Target, Sterol-binding domain protein: MSNNTLEKLKARFNPEAAKGMNEVFQFHFSDAGSYYLNIQDGTLDVQEGEHDDPSVSLSLTTDTLKGIMSGDINGMTAFMTGKLKATGNVMLATKLTSLFPSE

Starting antibody Fv, each chain numbered sequentially: VH: QVQLQQSGPRLVRPSQTLSLTCAISGDSITAAGISWSWIRQSPSRGLEWLGRTFYVERWYNDYAVSVKSRITVNPDTSRNQFTLQLNSVTPEDTALYYCARVDHLKNYIDIWGQGTLVTVSS VL: QSALTQPASVSGSPGQSITISCTGTSSDSRIILSVSWYQQHPDKAPKVLLYEVTKRASGVSSRFSGSKSGNTASLTISGLQAEDQADYHCSSLYRGPDIVFGGGTKLTVL

In silico complex, binder last:
Amino acid sequence: MSNNTLEKLKARFNPEAAKGMNEVFQFHFSDAGSYYLNIQDGTLDVQEGEHDDPSVSLSLTTDTLKGIMSGDINGMTAFMTGKLKATGNVMLATKLTSLFPSE
Amino acid sequence: QVQLQQSGPRLVRPSQTLSLTCAISGDSITAAGISWSWIRQSPSRGLEWLGRTFYVERWYNDYAVSVKSRITVNPDTSRNQFTLQLNSVTPEDTALYYCARVDHLKNYIDIWGQGTLVTVSS
Amino acid sequence: QSALTQPASVSGSPGQSITISCTGTSSDSRIILSVSWYQQHPDKAPKVLLYEVTKRASGVSSRFSGSKSGNTASLTISGLQAEDQADYHCSSLYRGPDIVFGGGTKLTVL
């Protein structure tokens, strides 16, 4: 994942939307490496690599993530059309827009 | 309770179009996380997914490669139903056809129509 | 050729347990993680038994259970009854438009 995409993700995090959430989002980017987000009751920690037991694993391109974050791509649309693949607790993927609002 | 009711002709001549309708009750055809599929079953091929339609912001379609050039799946929101059209049929299209509600959040086919045996014969 | 393989037939006596396997044909085991199982009696539409490998659909007897190991998902039917005689299909929605089905397994209750 490009440094720019990771930094934009961190900057957009909404701690209020993450209150009471204790989940790990694993990201697999087909055009970059793997990263996981550790969300613990309103806090965000971003790490490179693979988590041992993620709550949900998400596979997409960095362009698809960027489009979701900017609002150019609807997250449910990306999911249903296969631009965003999800395994595990798939309902958590529907929370990405609230966790990382476009503005 | 969601139910799927199929209708359509059971005999179709070679080279003609197979056309079936699936009426949905107890759910909306635009339900989130849901797609609406056609699946067929024959003794030689078993269960075979043919295609789907779904709504998210707009209507989308996906079709199996094996039938992609001949198939259309159309939603009808006003009647809460969707159709299958399969053009240029041959006897190899003889099968039991099902419509199905597919839940993508839980990853299964949760409702099947009753099935329609379609015979392609001259 | 299907991405999921099932045995063509299995048999068991009333009261016994039987297991039906569903094995991925590729090294990508993600197809197994979302396996669902369907029971189909003669001249009837399939009916879902299990989804996401182990979860029972509403109203399904606890006699039906699921498991996985390696690249194989399994359906186990305990306390076999005559009404269990049917075809059983495994399927996967492996995050694509296509729905993949196994070849089906005919269960005979002896």
């Amino acid at each position: 994942m490009s440094n720019n995409t990771l930094e934009k993700l961190k900057a957009r995090f909404n701690p209020e939307a993450a209150k009471g959430m204790n989940e790990v989002f694993q990201f697999h980017f087909s055009d970059a490496g793997s990263y996981y987000l550790n969300i613990q009751d309103g806090t965000l920690d971003v790490q490179e690599g693979e988590h041992d037991d993620p709550s949900v694993s998400l596979s997409l391109t960095t362009d698809t993530l960027k489009g979701i974050m900017s609002g150019d791509i609807n997250g449910m649309t990306a999911f249903m059309t296969g631009k965003l693949k999800a395994t595990g607790n798939v309902m958590l993927a529907t929370k990405l827009t609230s966790l990382f609002p476009s503005e | 309770q969601v139910q799927l009711q199929q209708s359509g002709p059971r005999l179709v001549r070679p080279s003609q179009t197979l056309s079936l309708t699936c009426a949905i009750s107890g759910d909306s055809i635009t339900a989130a996380g849901i797609s609406w599929s056609w699946i067929r079953q024959s003794p030689s091929r078993g269960l075979e997914w043919l295609g789907r339609t779904f709504y998210v912001e707009r209507w989308y379609n996906d079709y199996a490669v094996s039938v992609k050039s001949r198939i259309t799946v159309n939603p009808d929101t006003s009647r809460n139903q969707f159709t299958l059209q399969l053009n240029s049929v041959t006897p190899e299209d003889t099968a039991l056809y099902y419509c199905a509600r597919v839940d993508h959040l839980k990853n299964y086919i949760d409702i099947w129509g009753q099935g329609t045996l379609v015979t392609v014969s001259s | 050729q299907s991405a999921l393989t099932q045995p063509a037939s299995v048999s068991g006596s009333p009261g016994q347990s039987i297991t039906i396997s569903c094995t991925g044909t590729s090294s990508d085991s993600r197809i197994i993680l979302s396996v669902s199982w369907y029971q189909q009696h003669p001249d009837k539409a399939p009916k879902v038994l299990l989804y996401e490998v182990t979860k029972r659909a509403s109203g399904v007897s606890s006699r039906f259970s699921g498991s996985k190991s390696g690249n194989t998902a399994s359906l186990t039917i305990s306390g076999l009854q005559a009404e269990d005689q049917a075809d059983y299909h495994c399927s996967s929605l492996y995050r694509g438009p296509d729905i993949v089905f196994g070849g089906g397994t005919k269960l005979t209750v002896l």

All structures and binding outcomes here are computed predictions, untested by experiment.

## Step 1: VH 56, 104 and 105

After VH Val56Thr, His104Ile and Leu105Tyr, the binder is predicted to bind more loosely. In CDR-H2, Thr56 adds a hydrogen bond to target Thr77. In CDR-H3, Ile104 stays against target Phe79 and Met80, while Tyr105 extends from target Met91 to Met76, Phe79 and Val90. VH Tyr60 loses target Thr81, but the mostly broader contacts do not explain the decline. The starting design remains the parent.

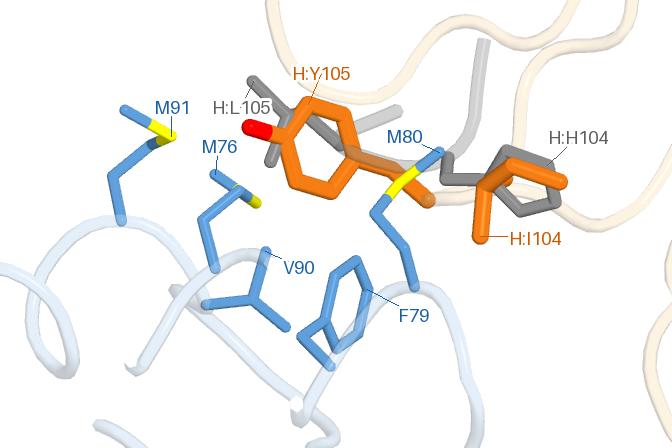
VH Leu105Tyr and His104Ile, with old side chains gray, new ones orange, and target Met76, Phe79, Met80, Val90 and Met91 blue. In every panel, a dashed line is a polar contact in that particular model; the description keeps to bonds found in a majority of the models.

## Step 2: VH 54, 57 and 104

Relative to the parent, VH Phe54Met, Glu57Asn and His104Thr are predicted to strongly disfavor complex formation. The original residues all engage a target helix: Phe54 covers its Met80 and Thr81, Glu57 hydrogen-bonds to its Thr77, and His104 meets its Phe79 and Met80. The variant cannot be placed reliably, so its contacts are unknown.

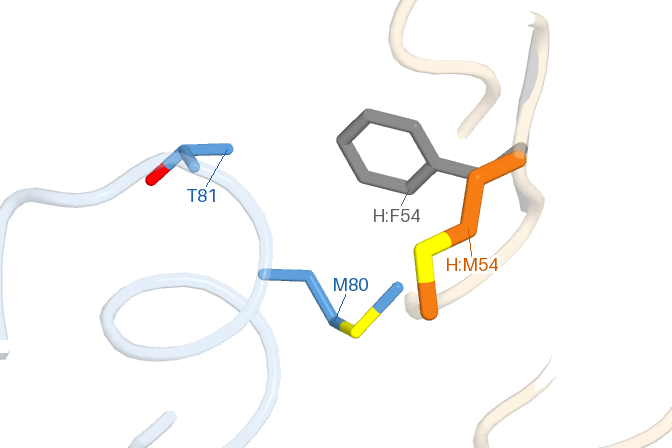
VH Phe54Met near target Met80 and Thr81, with the variant laid onto the parent's pose.

## Step 3: VH 35 and 104

Predicted binding strength for the VH Ser35Val and His104Gly variant is much lower than for the parent. VH 35 only grazes target Met80 either way. Glycine gives up most of the histidine's contact with target Phe79 and Met80, which may leave that hydrophobic patch uncovered and CDR-H3 more flexible.

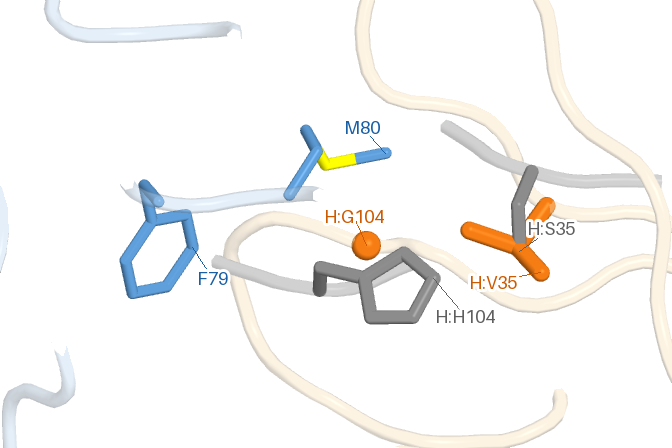
VH His104Gly and Ser35Val beside target Phe79 and Met80.

## Step 4: VH 104 and VL 34

After VH His104Lys and VL Ser34Tyr, the binder is predicted to bind more tightly. Lys104 still lies against target Phe79 and Met80, as its long aliphatic stem allows. In CDR-L1, where serine has no lasting contact, Tyr34 rests along target strand residues Lys85, Ala86 and Thr87 and hydrogen-bonds to the Ala86 backbone. VH Asn107 and VL Glu52 gain bonds to the target backbone at Ala86 and Gly88, respectively. This hold on the strand plausibly explains the gain, and both replacements carry forward.

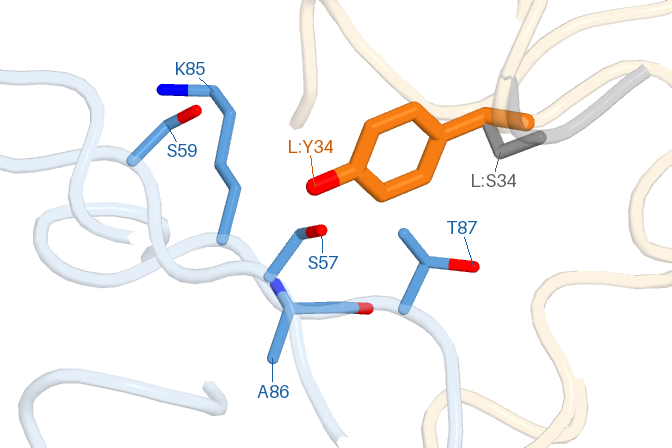
VL Ser34Tyr near target Lys85, Ala86 and Thr87, with the old binder laid onto the new pose.

## Step 5: VH 104 and VL 34

Relative to the new parent, VH Lys104Val and VL Tyr34Val are expected to strongly disfavor complex formation. Val104 keeps target Phe79 and Met80, but Val34 merely brushes target Thr87. The bonds from VL 34 and VH Asn107 to target Ala86 disappear. Valine probably lacks the reach to hold the strand, and it has no hydroxyl to offer.

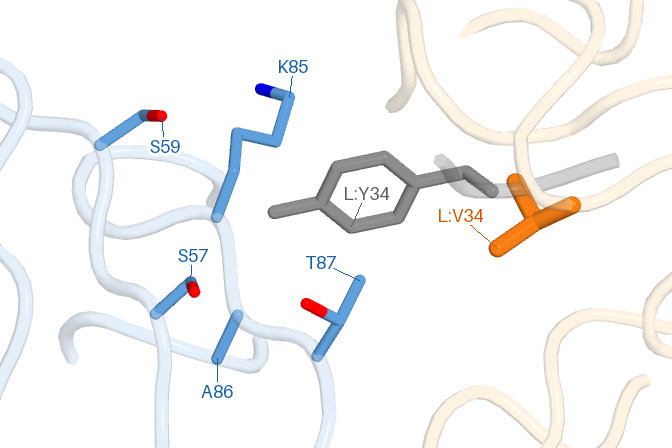
VL Tyr34Val beside target Lys85, Ala86 and Thr87.

## Step 6: VH 107, VL 34 and 94

With VH Asn107Leu, VL Tyr34Ser and VL Tyr94Ser, predicted binding strength is far below the parent's. Leu107 trades a bond to the target Ala86 backbone for contact with Val90. Ser34 only skims target Gly88, and VL 94, in CDR-L3, shifts from target Lys85 to Thr87. VL Glu52 also loses its hold, suggesting that the polar network along the strand unravels.

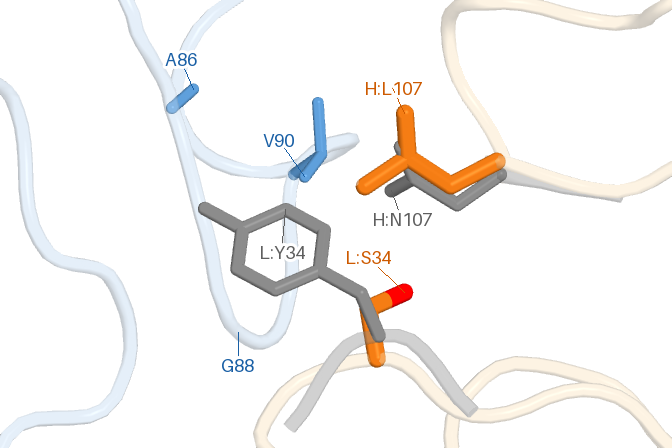
VL Tyr34Ser and VH Asn107Leu near target Ala86, Gly88 and Val90, with the old binder laid onto the new pose.

## Step 7: VH 107, VL 34 and 94

After VH Asn107Leu, VL Tyr34Asp and VL Tyr94Trp, the binder is expected to bind much more loosely. No dependable pose emerges. The replacements remove the side chains that bond to target Ala86, and burying an aspartate there could be costly, but the blame cannot be divided.

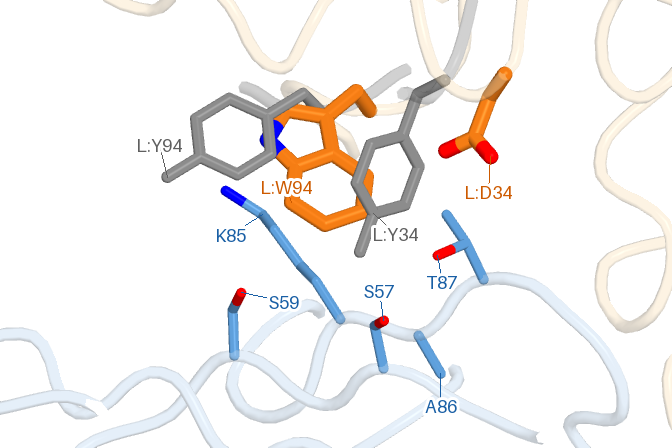
VL Tyr94Trp and Tyr34Asp with target Ser59, Lys85, Ala86 and Thr87.

## Step 8: VH 33, VL 29 and 94

Relative to the parent, VH Gly33Phe, VL Ser29Val and VL Tyr94Trp are predicted to favor complex formation. In CDR-H1, glycine hardly reaches target Met80, whereas Phe33 settles against target Met76, Phe79 and Met91, a hydrophobic cluster suited to an aromatic ring. Trp94 keeps target Lys85 and adds Ser59. VL 29 stays off the target. Either larger side chain may contribute, and all three replacements enter the parent.

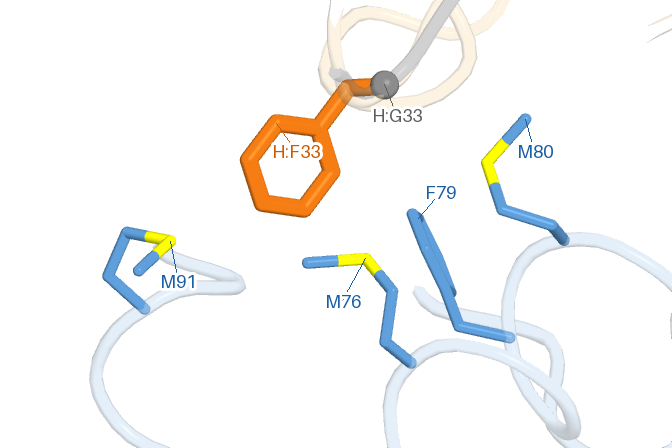
VH Gly33Phe among target Met76, Phe79, Met80 and Met91.

## Step 9: VH 33 and VL 52

Predicted binding strength for the VH Phe33Met and VL Glu52Asp variant is lower than for the parent. Met33 retains target Met76 and Phe79 but loses Met91. In CDR-L2, the shorter Asp52 hydrogen-bonds to target Thr87 instead of the Gly88 backbone. Either the missing ring or the acid's reduced reach could be responsible.

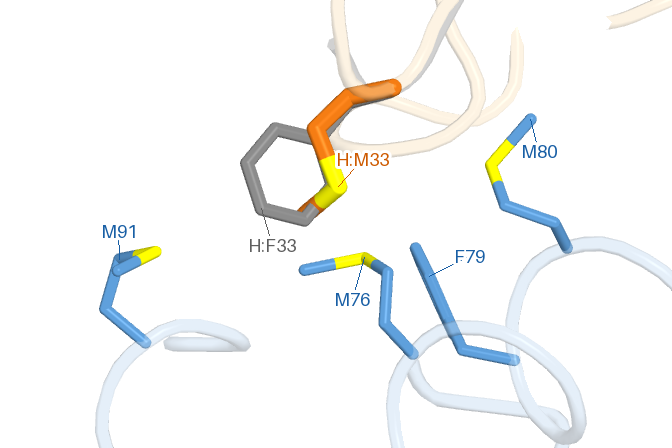
VH Phe33Met among target Met76, Phe79, Met80 and Met91.

## Step 10: VH 35 and 54, VL 33

After VH Ser35Thr, VH Phe54Met and VL Leu33Phe, the binder is predicted to bind about as before. Met54 covers target Met80 and Thr81 as phenylalanine does, so a ring seems optional here. The other two positions remain marginal. VH Arg52 loses its bond to the target Met80 backbone while VH Lys104 gains one at target Phe79, perhaps an even trade. The parent is kept.

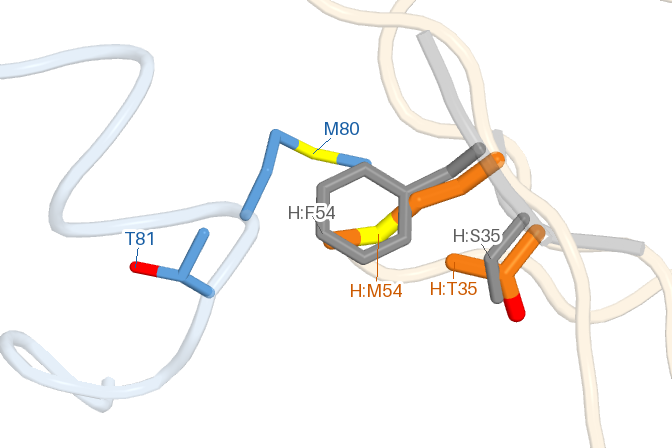
VH Phe54Met and Ser35Thr beside target Met80 and Thr81.

## Step 11: VH 105 and VL 52

Relative to the parent, VH Leu105Met and VL Glu52His are expected to disfavor complex formation. Met105 keeps target Phe79 and Val90 and adds Met91, while His52 preserves the contacts with target Thr87 and Gly88. The cost may be indirect, since VL Tyr34 loses its hydrogen bond to target Ala86.

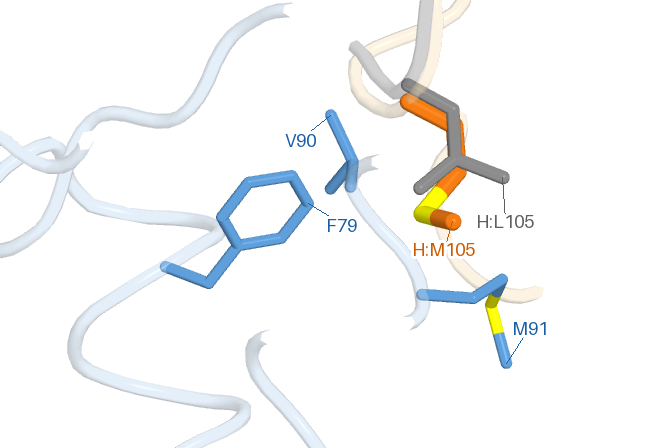
VH Leu105Met beside target Phe79, Val90 and Met91.

## Step 12: VH 34, 105 and 107

With VH Ile34Val, Leu105Tyr and Asn107Ser, expected binding strength falls far below the parent's. VH 34 stays peripheral. Tyr105 keeps target Val90 but exchanges Phe79 for Met91, and VH Lys104 also leaves target Phe79. Ser107 no longer bonds to target Ala86. Serine may be too short, and the bulky tyrosine may displace the loop.

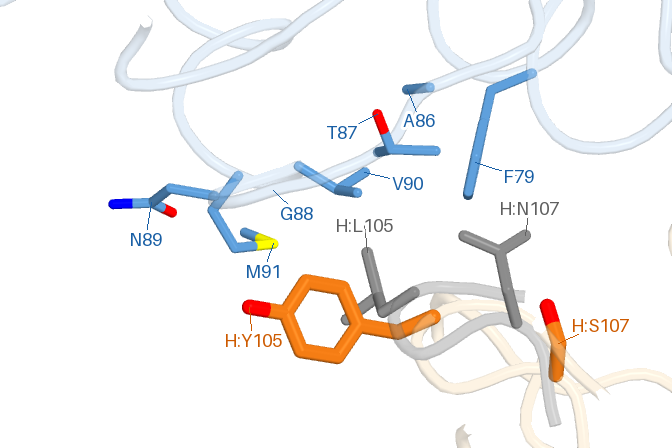
VH Leu105Tyr and Asn107Ser with target Phe79 and Ala86 through Met91.

## Step 13: VH 108, VL 33 and 53

After VH Tyr108Met, VL Leu33Glu and VL Val53Ala, the binder is expected to bind more tightly. VH 108 in CDR-H3 and VL 53 in CDR-L2 have no persistent target contact before or after, and VL 33 only brushes target His28 and Thr87 in both forms. The contacts do not explain the gain. All three replacements carry forward.

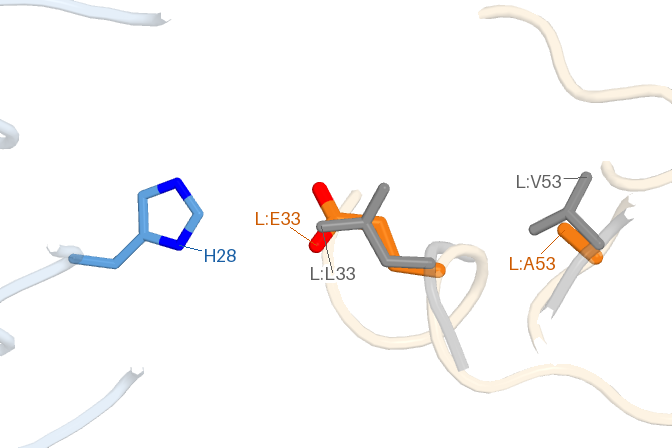
VL Leu33Glu and Val53Ala, shown with target His28.

## Step 14: VL 34 and 93

Relative to the new parent, VL Tyr34Ala and Leu93Gly are predicted to disfavor complex formation. Ala34 gives up the tyrosine's strand contacts and its bond to target Ala86, leaving a faint touch on Thr87. VL Trp94 spreads onto target Ala86 and Thr87, apparently without fully compensating. VL 93 stays off the target, though glycine could loosen CDR-L3.

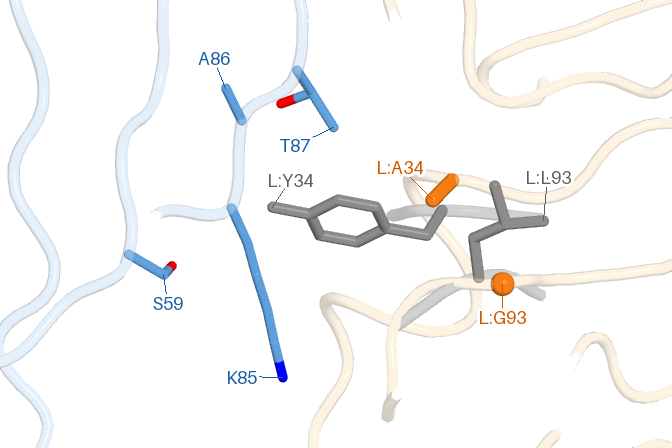
VL Tyr34Ala and Leu93Gly with target Ser59, Lys85, Ala86 and Thr87.

## Step 15: VH 104 and VL 98

Predicted binding strength for the VH Lys104Val and VL Asp98Tyr variant is lower than for the parent. Val104 still meets target Phe79 and Met80, and neither residue at VL 98 engages the target. A backbone bond to target Lys85 passes from VL Trp94 to VL Leu93. The contacts explain little, though a β-branched residue at VH 104 also accompanies the declines in steps 1, 2 and 5.

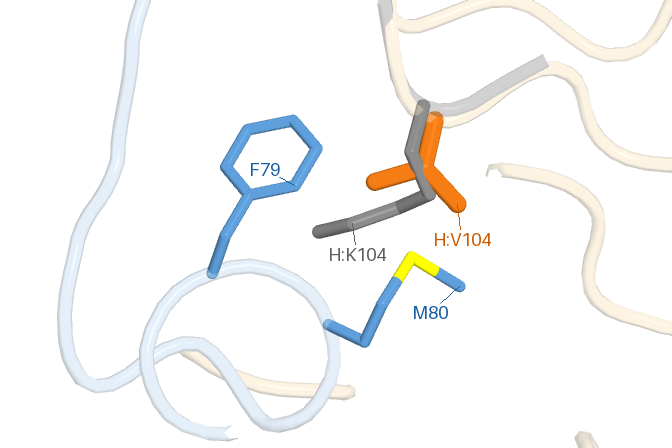
VH Lys104Val beside target Phe79 and Met80.

## Step 16: VH 56 and 107, VL 94

After VH Val56Asp, VH Asn107Gln and VL Trp94His, the binder is predicted to bind much more loosely. Its placement is too uncertain to read contacts from. In the parent, Val56 sits against target Met76, Thr77 and Met80, probably a poor setting for a charge. Glutamine may also misalign the bond to target Ala86, and histidine offers target Ser59 and Lys85 less surface.

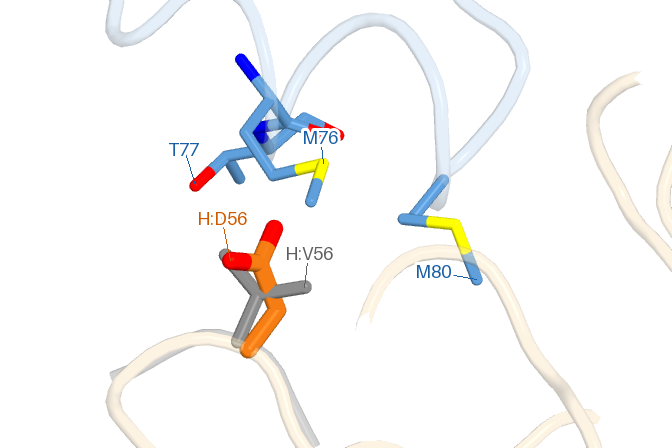
VH Val56Asp near target Met76, Thr77 and Met80, with the variant laid onto the parent's pose.

## Step 17: VL 30 and 96

Relative to the parent, VL Arg30Gln and Gly96Asp are expected to leave complex formation essentially unaffected. In CDR-L1, Gln30 stays against target His28 but loses the arginine's hydrogen bond to it and its salt bridge with target Glu50. VL 96 goes from grazing target Lys85 to contacting target Gly82. The lost bonds may matter little or be offset by this contact. The parent is kept.

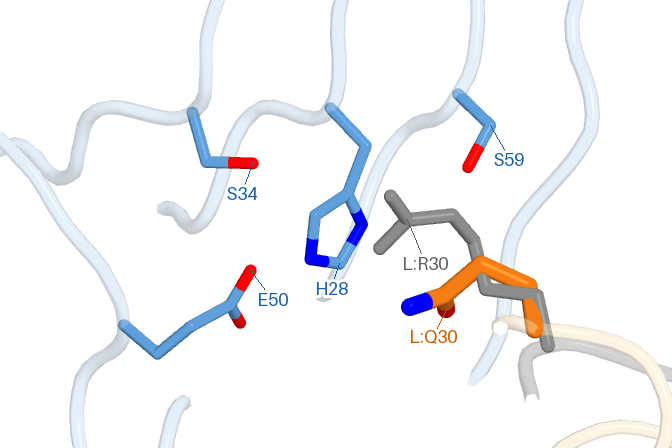
VL Arg30Gln with target His28, Ser34, Glu50 and Ser59.

## Step 18: VH 104 and 105, VL 34

With VH Lys104Val, VH Leu105Ala and VL Tyr34Gly, predicted binding strength is far below the parent's. Val104 retains target Phe79 and Met80, but Ala105 only skims the target Phe79 and Val90 surface that leucine covers, and Gly34 leaves the strand. Stripping side chains from both areas probably costs more than VL Trp94 recovers at target Ala86 and Thr87.

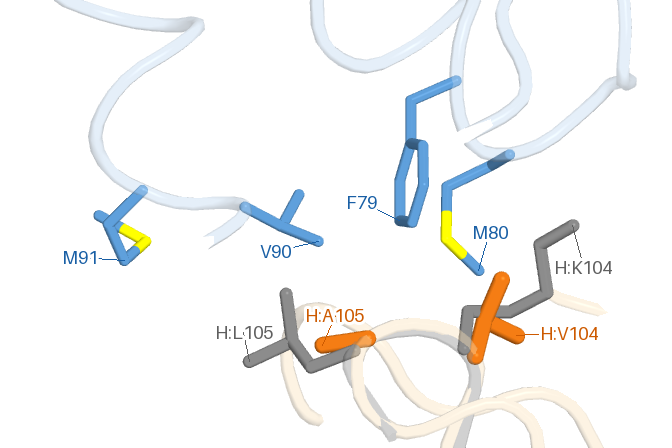
VH Leu105Ala and Lys104Val beside target Phe79, Met80, Val90 and Met91.

## What the predictions favor

The best design is the parent from step 13, predicted to bind far better than the start, with a confidently modelled interface. It carries VH Gly33Phe, His104Lys and Tyr108Met, and VL Ser29Val, Leu33Glu, Ser34Tyr, Val53Ala and Tyr94Trp.

Final sequence: VH: QVQLQQSGPRLVRPSQTLSLTCAISGDSITAAFISWSWIRQSPSRGLEWLGRTFYVERWYNDYAVSVKSRITVNPDTSRNQFTLQLNSVTPEDTALYYCARVDKLKNMIDIWGQGTLVTVSS VL: QSALTQPASVSGSPGQSITISCTGTSSDVRIIEYVSWYQQHPDKAPKVLLYEATKRASGVSSRFSGSKSGNTASLTISGLQAEDQADYHCSSLWRGPDIVFGGGTKLTVL

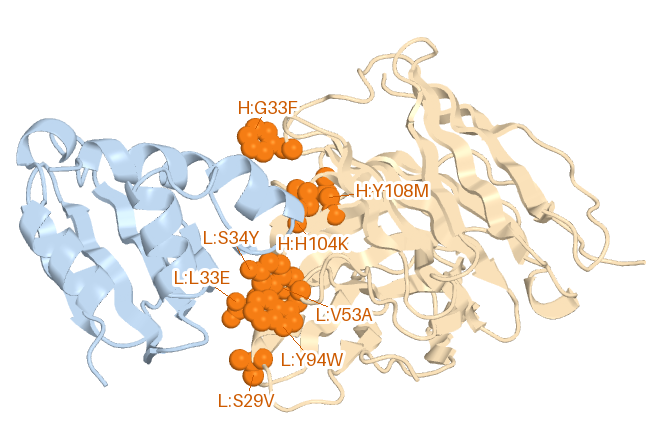
The final complex, with the target pale blue, the binder pale orange and side chains that differ from the start as orange spheres.

The predictions favor a binder that covers the target's hydrophobic helical patch and hydrogen-bonds to the neighboring strand. Every step combines replacements, so preferences at single positions are inferences.

VH covers the patch of target Met76, Phe79, Met80, Val90 and Met91. The favored residues are an aromatic ring at VH 33, phenylalanine or methionine at 54, a small nonpolar side chain at 56, a long unbranched one such as lysine at 104, and leucine at 105.

Along target Lys85 to Gly88, the predictions favor side chains with the reach to bond to the backbone: VL Tyr34 and VH Asn107 at target Ala86, and VL Glu52 at target Gly88. A large aromatic at VL 94 covers target Lys85 and Ser59. The salt bridge from VL Arg30 appears more negotiable.

The predictions argue against shrinking VL Tyr34, replacing VH Asn107, placing glycine or a β-branched residue at VH 104, using tyrosine or alanine at VH 105, and putting an acid at VH 56.